How do you hold on to a surface that is part grease and part polar loop? At this site, hydrophobic side chains lie close to amides, charges and exposed backbone, and a binder has to cover the former without stranding the latter. The target is a putative transcriptional regulatory protein from Klebsiella, possibly just one domain of it, and the binder is a helical miniprotein of 83 residues.

Target sequence: MDNRVTWGKDMDDAVLFNGCIINQEIIFNANMNELRPLAGDGECISLNAPTARCLLLLLQNCGKVISRDEFLAAVWETRGVVVSQNTFYQNISLLRKSLVKAGLSEDIIITVRQKGFSVAPNTLVIPLSDEECKNMNRVTLTHYQNNKVVDFISEEKEKA

Starting binder: QSEYQKVAVEFARKFLKFLDELRKANKKLSEEDRRAIRKGYAALVRKQREKARKNDSEEFTEEFREEMNEFFRNFREKFFKRQ

At the outset, the binder's first helix lies along the target's Ile21, Leu38, Ala39 and Ile126, while its second helix reaches the loop bearing Asn23 and Gln24. Every structure and outcome here comes from a prediction model, and none is measured. Each round makes one or more swaps in the incumbent, the best design so far, and is judged against it.

Round one is F11S. The binder's Phe11, on the first helix, only grazes the target's Gln24. The swap is predicted to be harmless, and the starting design stays. Serine grazes the same residue, so the ring probably adds little to the interface.

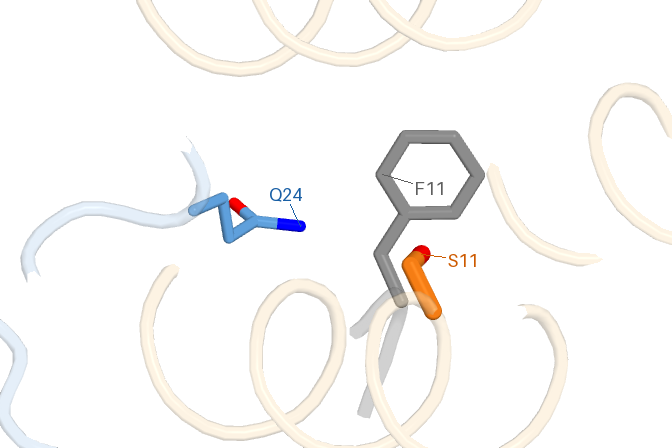
F11S beside the target's Gln24, with the old side chain in gray, the new one in orange and target residues in blue. Dashes in these pictures mark polar contacts in a single prediction; the text goes by what most predictions agree on, which may be fewer bonds.

Round two, A8V, changes a first-helix alanine that rests against the target's Gln24 and hydrogen-bonds to it through the backbone. The calculation has no real preference, so alanine stays. Valine trades Gln24 for the target's Trp7, while the binder's Gln5 and Val9 lose their packing. The new contact may roughly offset the losses.

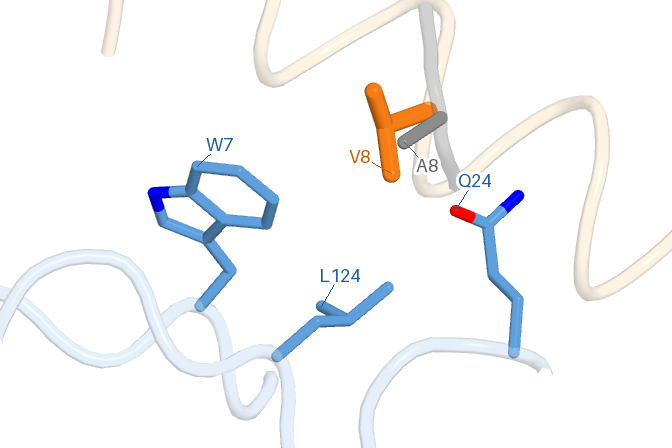
A8V with the target's Trp7, Gln24 and Leu124.

Round three tries A8I on the same alanine, still tucked against the target's Gln24. This version comes out behind in the prediction. Isoleucine leans on the target's Leu124 instead, and the binder's Arg49 and Arg53 each lose a polar link. The extra bulk seems to disturb the fit even on the second helix.

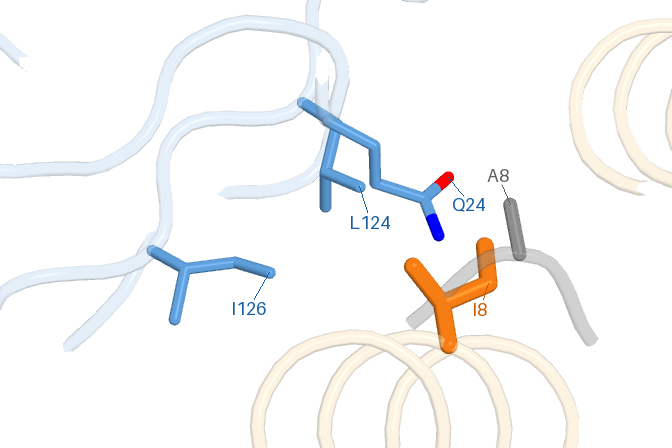
A8I among the target's Gln24, Leu124 and Ile126.

In round four, L19Y replaces a first-helix leucine that sits against the target's Val139 and Leu141. The result is expected to be a weaker binder. Tyrosine keeps only Val139, and the binder's Arg34 and Arg38 also lose touch with Leu141. A rigid ring may fit this hydrophobic corner less well than an aliphatic chain.

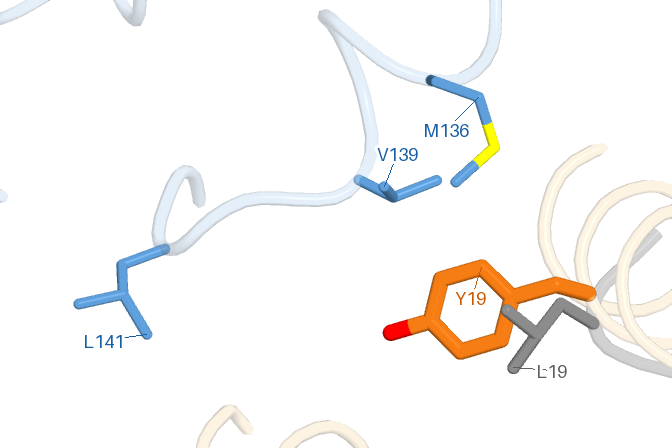
L19Y near the target's Met136, Val139 and Leu141.

Round five is L16Q, one turn back along the helix, where leucine meets the target's Ile21 and Met136. The swap is predicted to be harmful. Glutamine lies against the target's Leu38, the binder shifts, and its Arg13 and Arg49 lose hydrogen bonds to the target's backbone. An amide is probably a poor substitute in such oily surroundings.

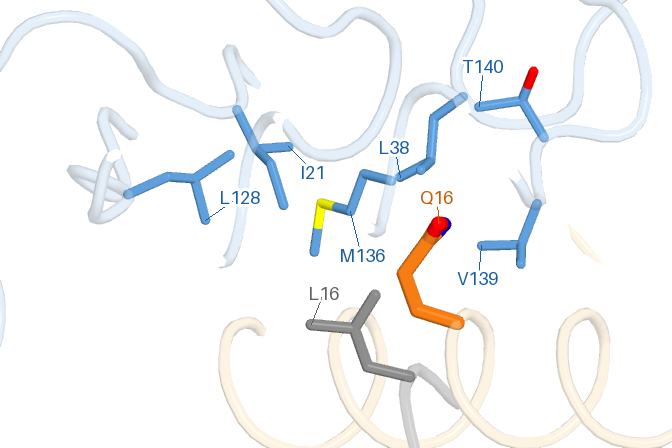
L16Q with target residues including Ile21, Leu38 and Met136.

Round six pairs F15V with L19M. The binder's Phe15 covers the target's Leu38 and Ala39, and its Leu19 touches Val139 and Leu141. The pair is favored by the calculation and becomes the incumbent. Valine keeps the ring's partners, while methionine moves over to Ala39. The binder settles differently, bringing its Ala12 against the target's Ile21 and its Leu16 against Leu38. That reseating may explain the gain, but neither swap can be credited alone.

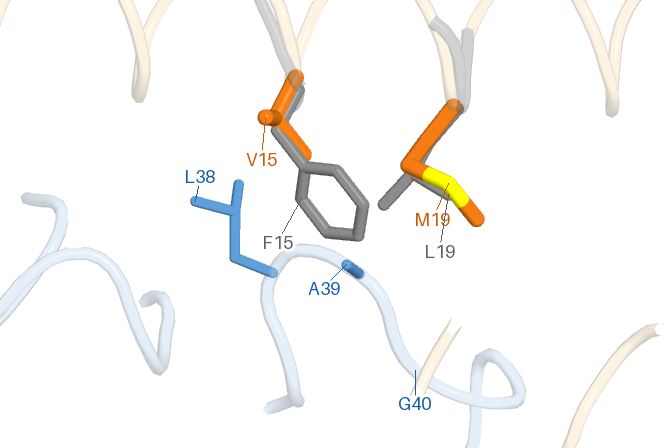
F15V and L19M in the superimposed designs, with the target's Leu38, Ala39 and Gly40.

Round seven applies V15M to the newly installed valine, which contacts the target's Leu38 and Ala39. The design is expected to be a stronger binder, and it takes over with methionines at both 15 and 19. Met15 has the same partners as valine, and the shifted pose actually sheds some contacts elsewhere. The contacts don't explain the gain, though a flexible chain may mold better to this loop.

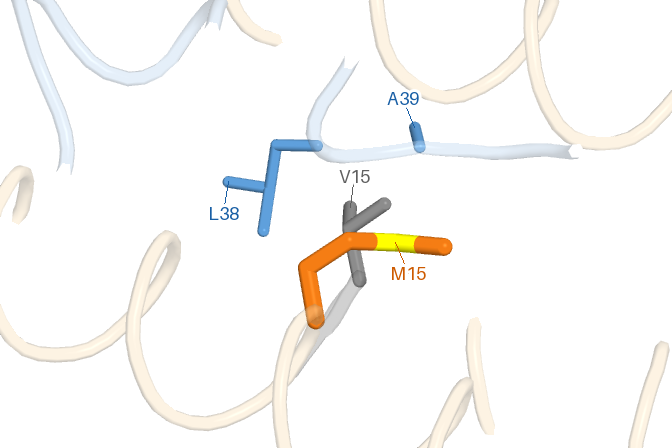
V15M against the target's Leu38 and Ala39.

Round eight, M15G, removes that side chain from the target's Leu38 and Ala39 altogether. It comes out far behind in the prediction. Glycine makes no lasting contact, and as the binder moves, its Ala8 leaves the target's Gln24 and its Ala12 leaves Ile21. Position 15 apparently needs a hydrophobic side chain, and glycine may also loosen the helix.

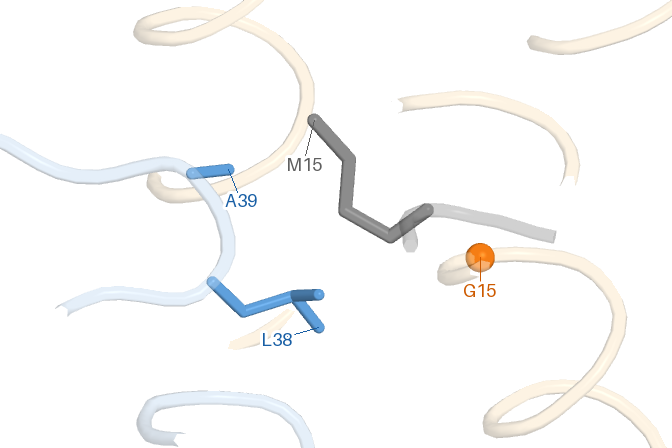
M15G beside the target's Leu38 and Ala39.

Round nine moves to the second helix with Y41N. The binder's Tyr41 spans the target's Gln24, Leu38 and Ala39 and hydrogen-bonds to the backbone of Gln24. The calculation disfavors the swap. Asparagine keeps that bond but packs only against Ala39, and the binder's Ala8 loses its own bond to Gln24 as the pose shifts. A short polar group may sit awkwardly beside this hydrophobic patch.

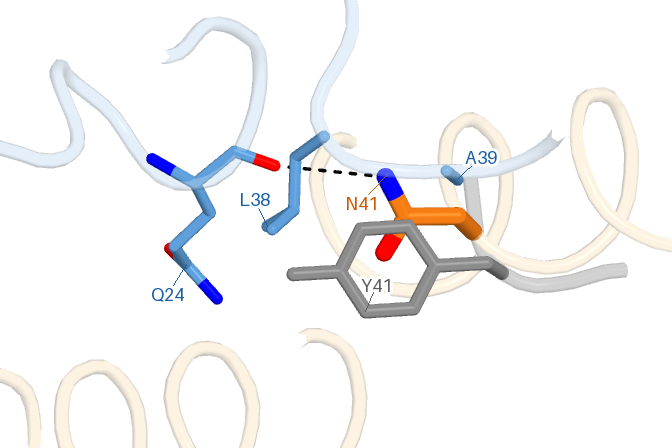
Y41N with the target's Gln24, Leu38 and Ala39.

Round ten is A12Y, at a first-helix alanine nestled against the target's Ile21 and Gln24. The variant is expected to be a much weaker binder. Tyrosine touches the target's Ile21 and Leu38 and hydrogen-bonds to the backbone of Val139, but the whole binder now sits differently. There is probably no room for the ring in the earlier arrangement.

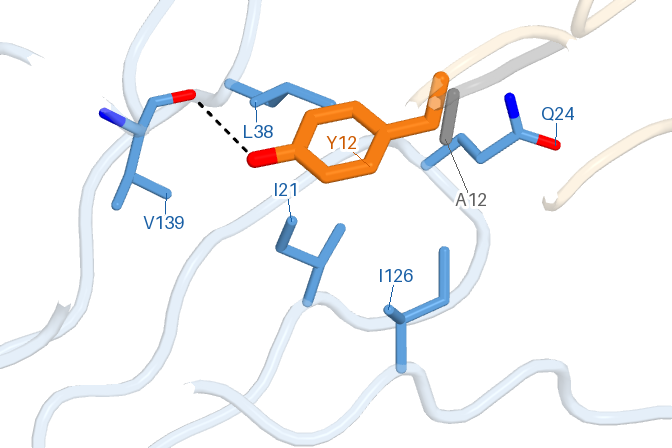
A12Y in the superimposed designs, with the target's Ile21, Gln24, Leu38, Ile126 and Val139.

In round eleven, R13Q replaces a first-helix arginine that lies on the target's Ile126, hydrogen-bonds to the backbone of Pro127 and forms a salt bridge with Glu132. The prediction is essentially unchanged, and arginine stays. Glutamine merely brushes Ile126. Perhaps those polar links are worth little because water satisfies the same groups nearly as well.

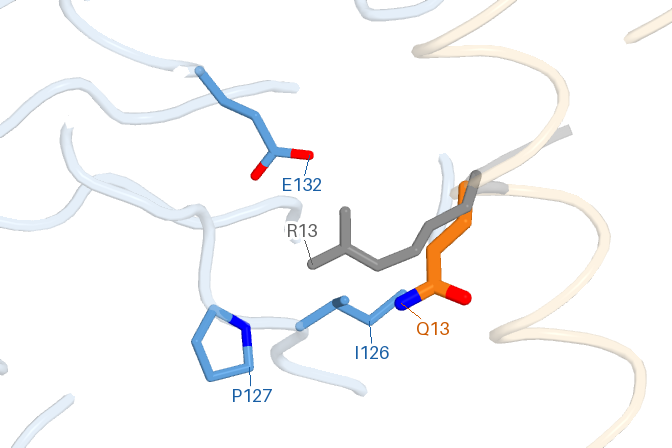
R13Q near the target's Ile126, Pro127 and Glu132.

Round twelve combines A12S and Y41A. The binder's Ala12 touches the target's Ile21 and Gln24, while its Tyr41 bonds to Gln24 and covers Leu38 and Ala39. Together the swaps are predicted to be harmless, and the incumbent holds. Serine keeps Ile21, and the new alanine only skims Ala39. The binder shifts so that its Phe11 reaches the target's Gln24 and its Ile37 reaches Ala39, which may compensate. So the tyrosine is dispensable, at least in this pairing, and loss of the ring may not be the whole story behind Y41N.

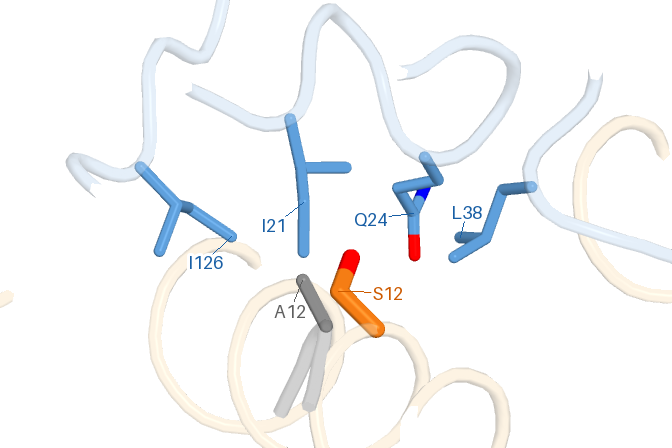
A12S among the target's Ile21, Gln24, Leu38 and Ile126.

Round thirteen is Q48Y, at a second-helix glutamine that hydrogen-bonds to the target's Gln24. This design comes out ahead in the prediction and is the new incumbent. Tyrosine itself has no persistent contact with the target, but the pose shifts and the binder's Arg53 regains a salt bridge with the target's Glu106. The benefit may be indirect, since the new side chain's contacts can't account for it.

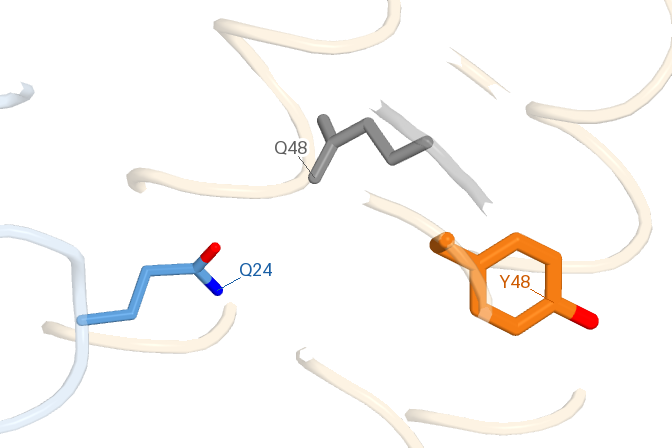
Q48Y and the target's Gln24.

Round fourteen makes V9N and I37E. The binder's Val9 sits among the target's Val5, Leu124 and Ile126, while its Ile37 just reaches Ala39. The combination is predicted to be harmful. Asparagine retains only Ile126, and glutamate finds no regular partner. Lost hydrophobic cover at position 9 is a plausible cause, but the added charge could matter too.

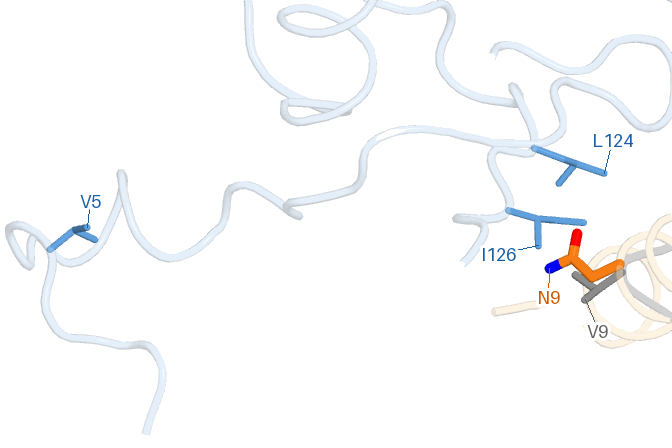
V9N with the target's Val5, Leu124 and Ile126.

Round fifteen tests A8L, again at the alanine that rests on and bonds to the target's Gln24. It is strongly disfavored by the calculation. Leucine hardly meets Gln24, the binder's Val45 loses that residue, and its Arg49 loses the bond to the target's Asn23. With valine tolerated and both larger side chains penalized, space here looks limited.

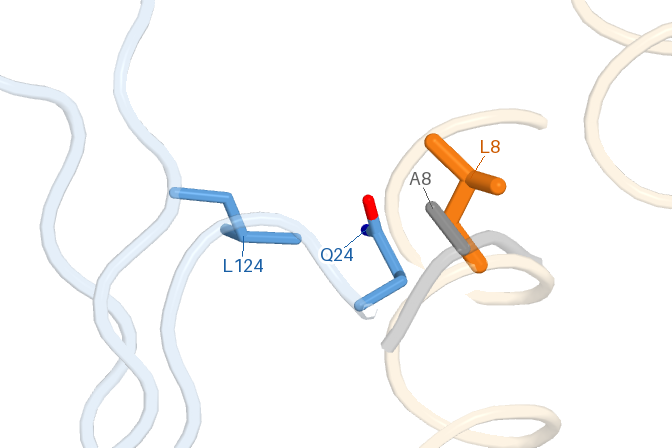
A8L beside the target's Gln24 and Leu124.

Round sixteen joins A12R with M19I. The binder's Ala12 lies against the target's Ile21 and Gln24, and its Met19 against Ala39 and Gly40. The design falls far behind in the prediction. The model cannot place the binder with any confidence, so there are no contacts to interpret. A long, charged side chain in the snug spot at 12 is a natural suspect, though isoleucine may share the blame.

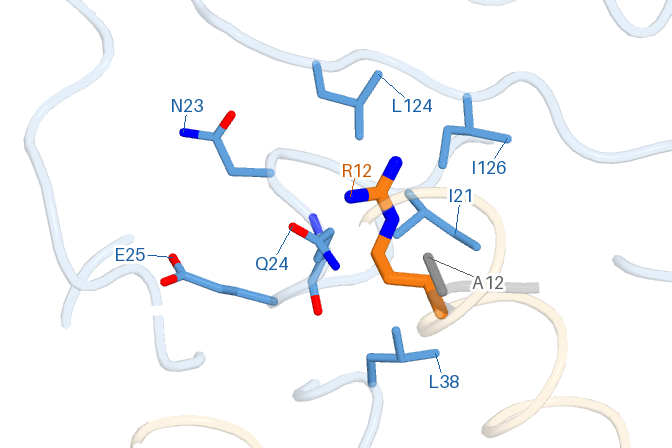
A12R laid onto the incumbent's pose, with target residues including Ile21, Gln24 and Leu38.

In round seventeen, R38W replaces a second-helix arginine of the binder that has only a glancing contact with the target's Ala39. The swap is predicted to be very harmful. Tryptophan lands on the target's Leu38, and the binder adopts another pose. The bulky ring may be incompatible with the previous fit, however little the arginine touched.

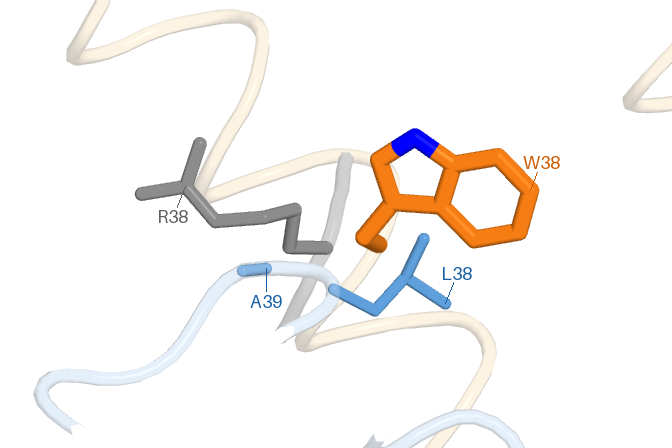
R38W in the superimposed designs, with the target's Leu38 and Ala39.

Round eighteen brings A12V and R49M. The binder's Ala12 contacts the target's Ile21 and Gln24, while its Arg49 bonds to the backbone of Asn23 and pairs with Glu25. The result is expected to be a far weaker binder. Valine adds the target's Leu38 and Ile126 to its partners, but methionine makes neither polar link. The pose shifts, pulling the binder's Met15 off Leu38 and its Met19 off Ala39. Crowding at 12, the loss of arginine, or both could be responsible.

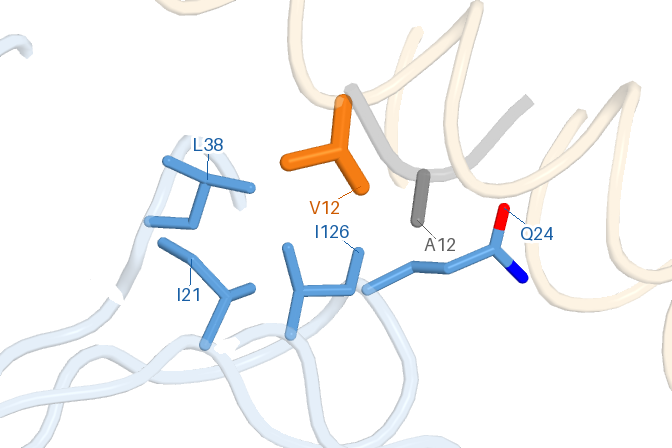
A12V among the target's Ile21, Gln24, Leu38 and Ile126.

The best design overall is the one from round thirteen, which differs from the start by F15M, L19M and Q48Y. It comes out far ahead of the starting binder in the prediction, and its interface is modelled with confidence.

Final binder: QSEYQKVAVEFARKMLKFMDELRKANKKLSEEDRRAIRKGYAALVRKYREKARKNDSEEFTEEFREEMNEFFRNFREKFFKRQ

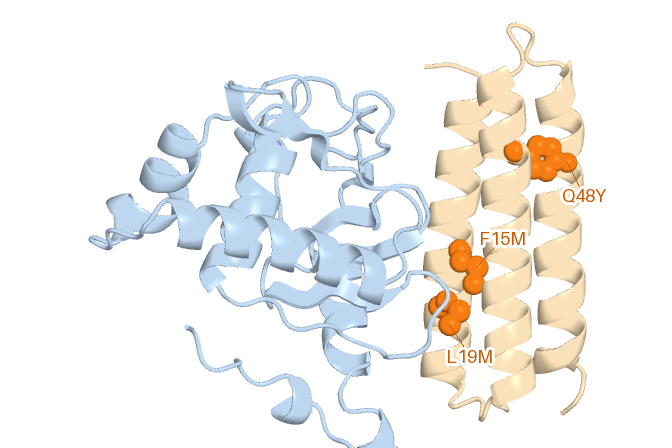
The final complex, with the target in pale blue, the binder in pale orange and the side chains that differ from the start as orange spheres.

What the predictions favor against this target is a close-fitting hydrophobic stripe on the binder's first helix. Position 15 needs a nonpolar side chain over the target's Leu38 and Ala39, with methionine preferred to valine. Leu16 covers the target's Ile21 and Leu38, Met19 extends the stripe to Ala39 and Gly40, and Val9 meets Val5, Leu124 and Ile126, although the evidence for Met19 and Val9 comes from paired swaps. Binder positions 8 and 12, beside the target's Gln24, are best kept small, and alanine serves at both.

On the second helix, the calculation favors tyrosine over glutamine at 48 and over asparagine at 41. The binder's Arg49 ties down the target's Asn23 and Glu25 and seems prudent to keep, while Phe11 and Arg13 on the first helix look negotiable. The predictions argue against isoleucine or leucine at 8, bulk at 12, glycine at 15, glutamine at 16, tyrosine at 19 and tryptophan at 38. On this surface, a larger side chain can gain contacts of its own and still unseat the rest of the binder.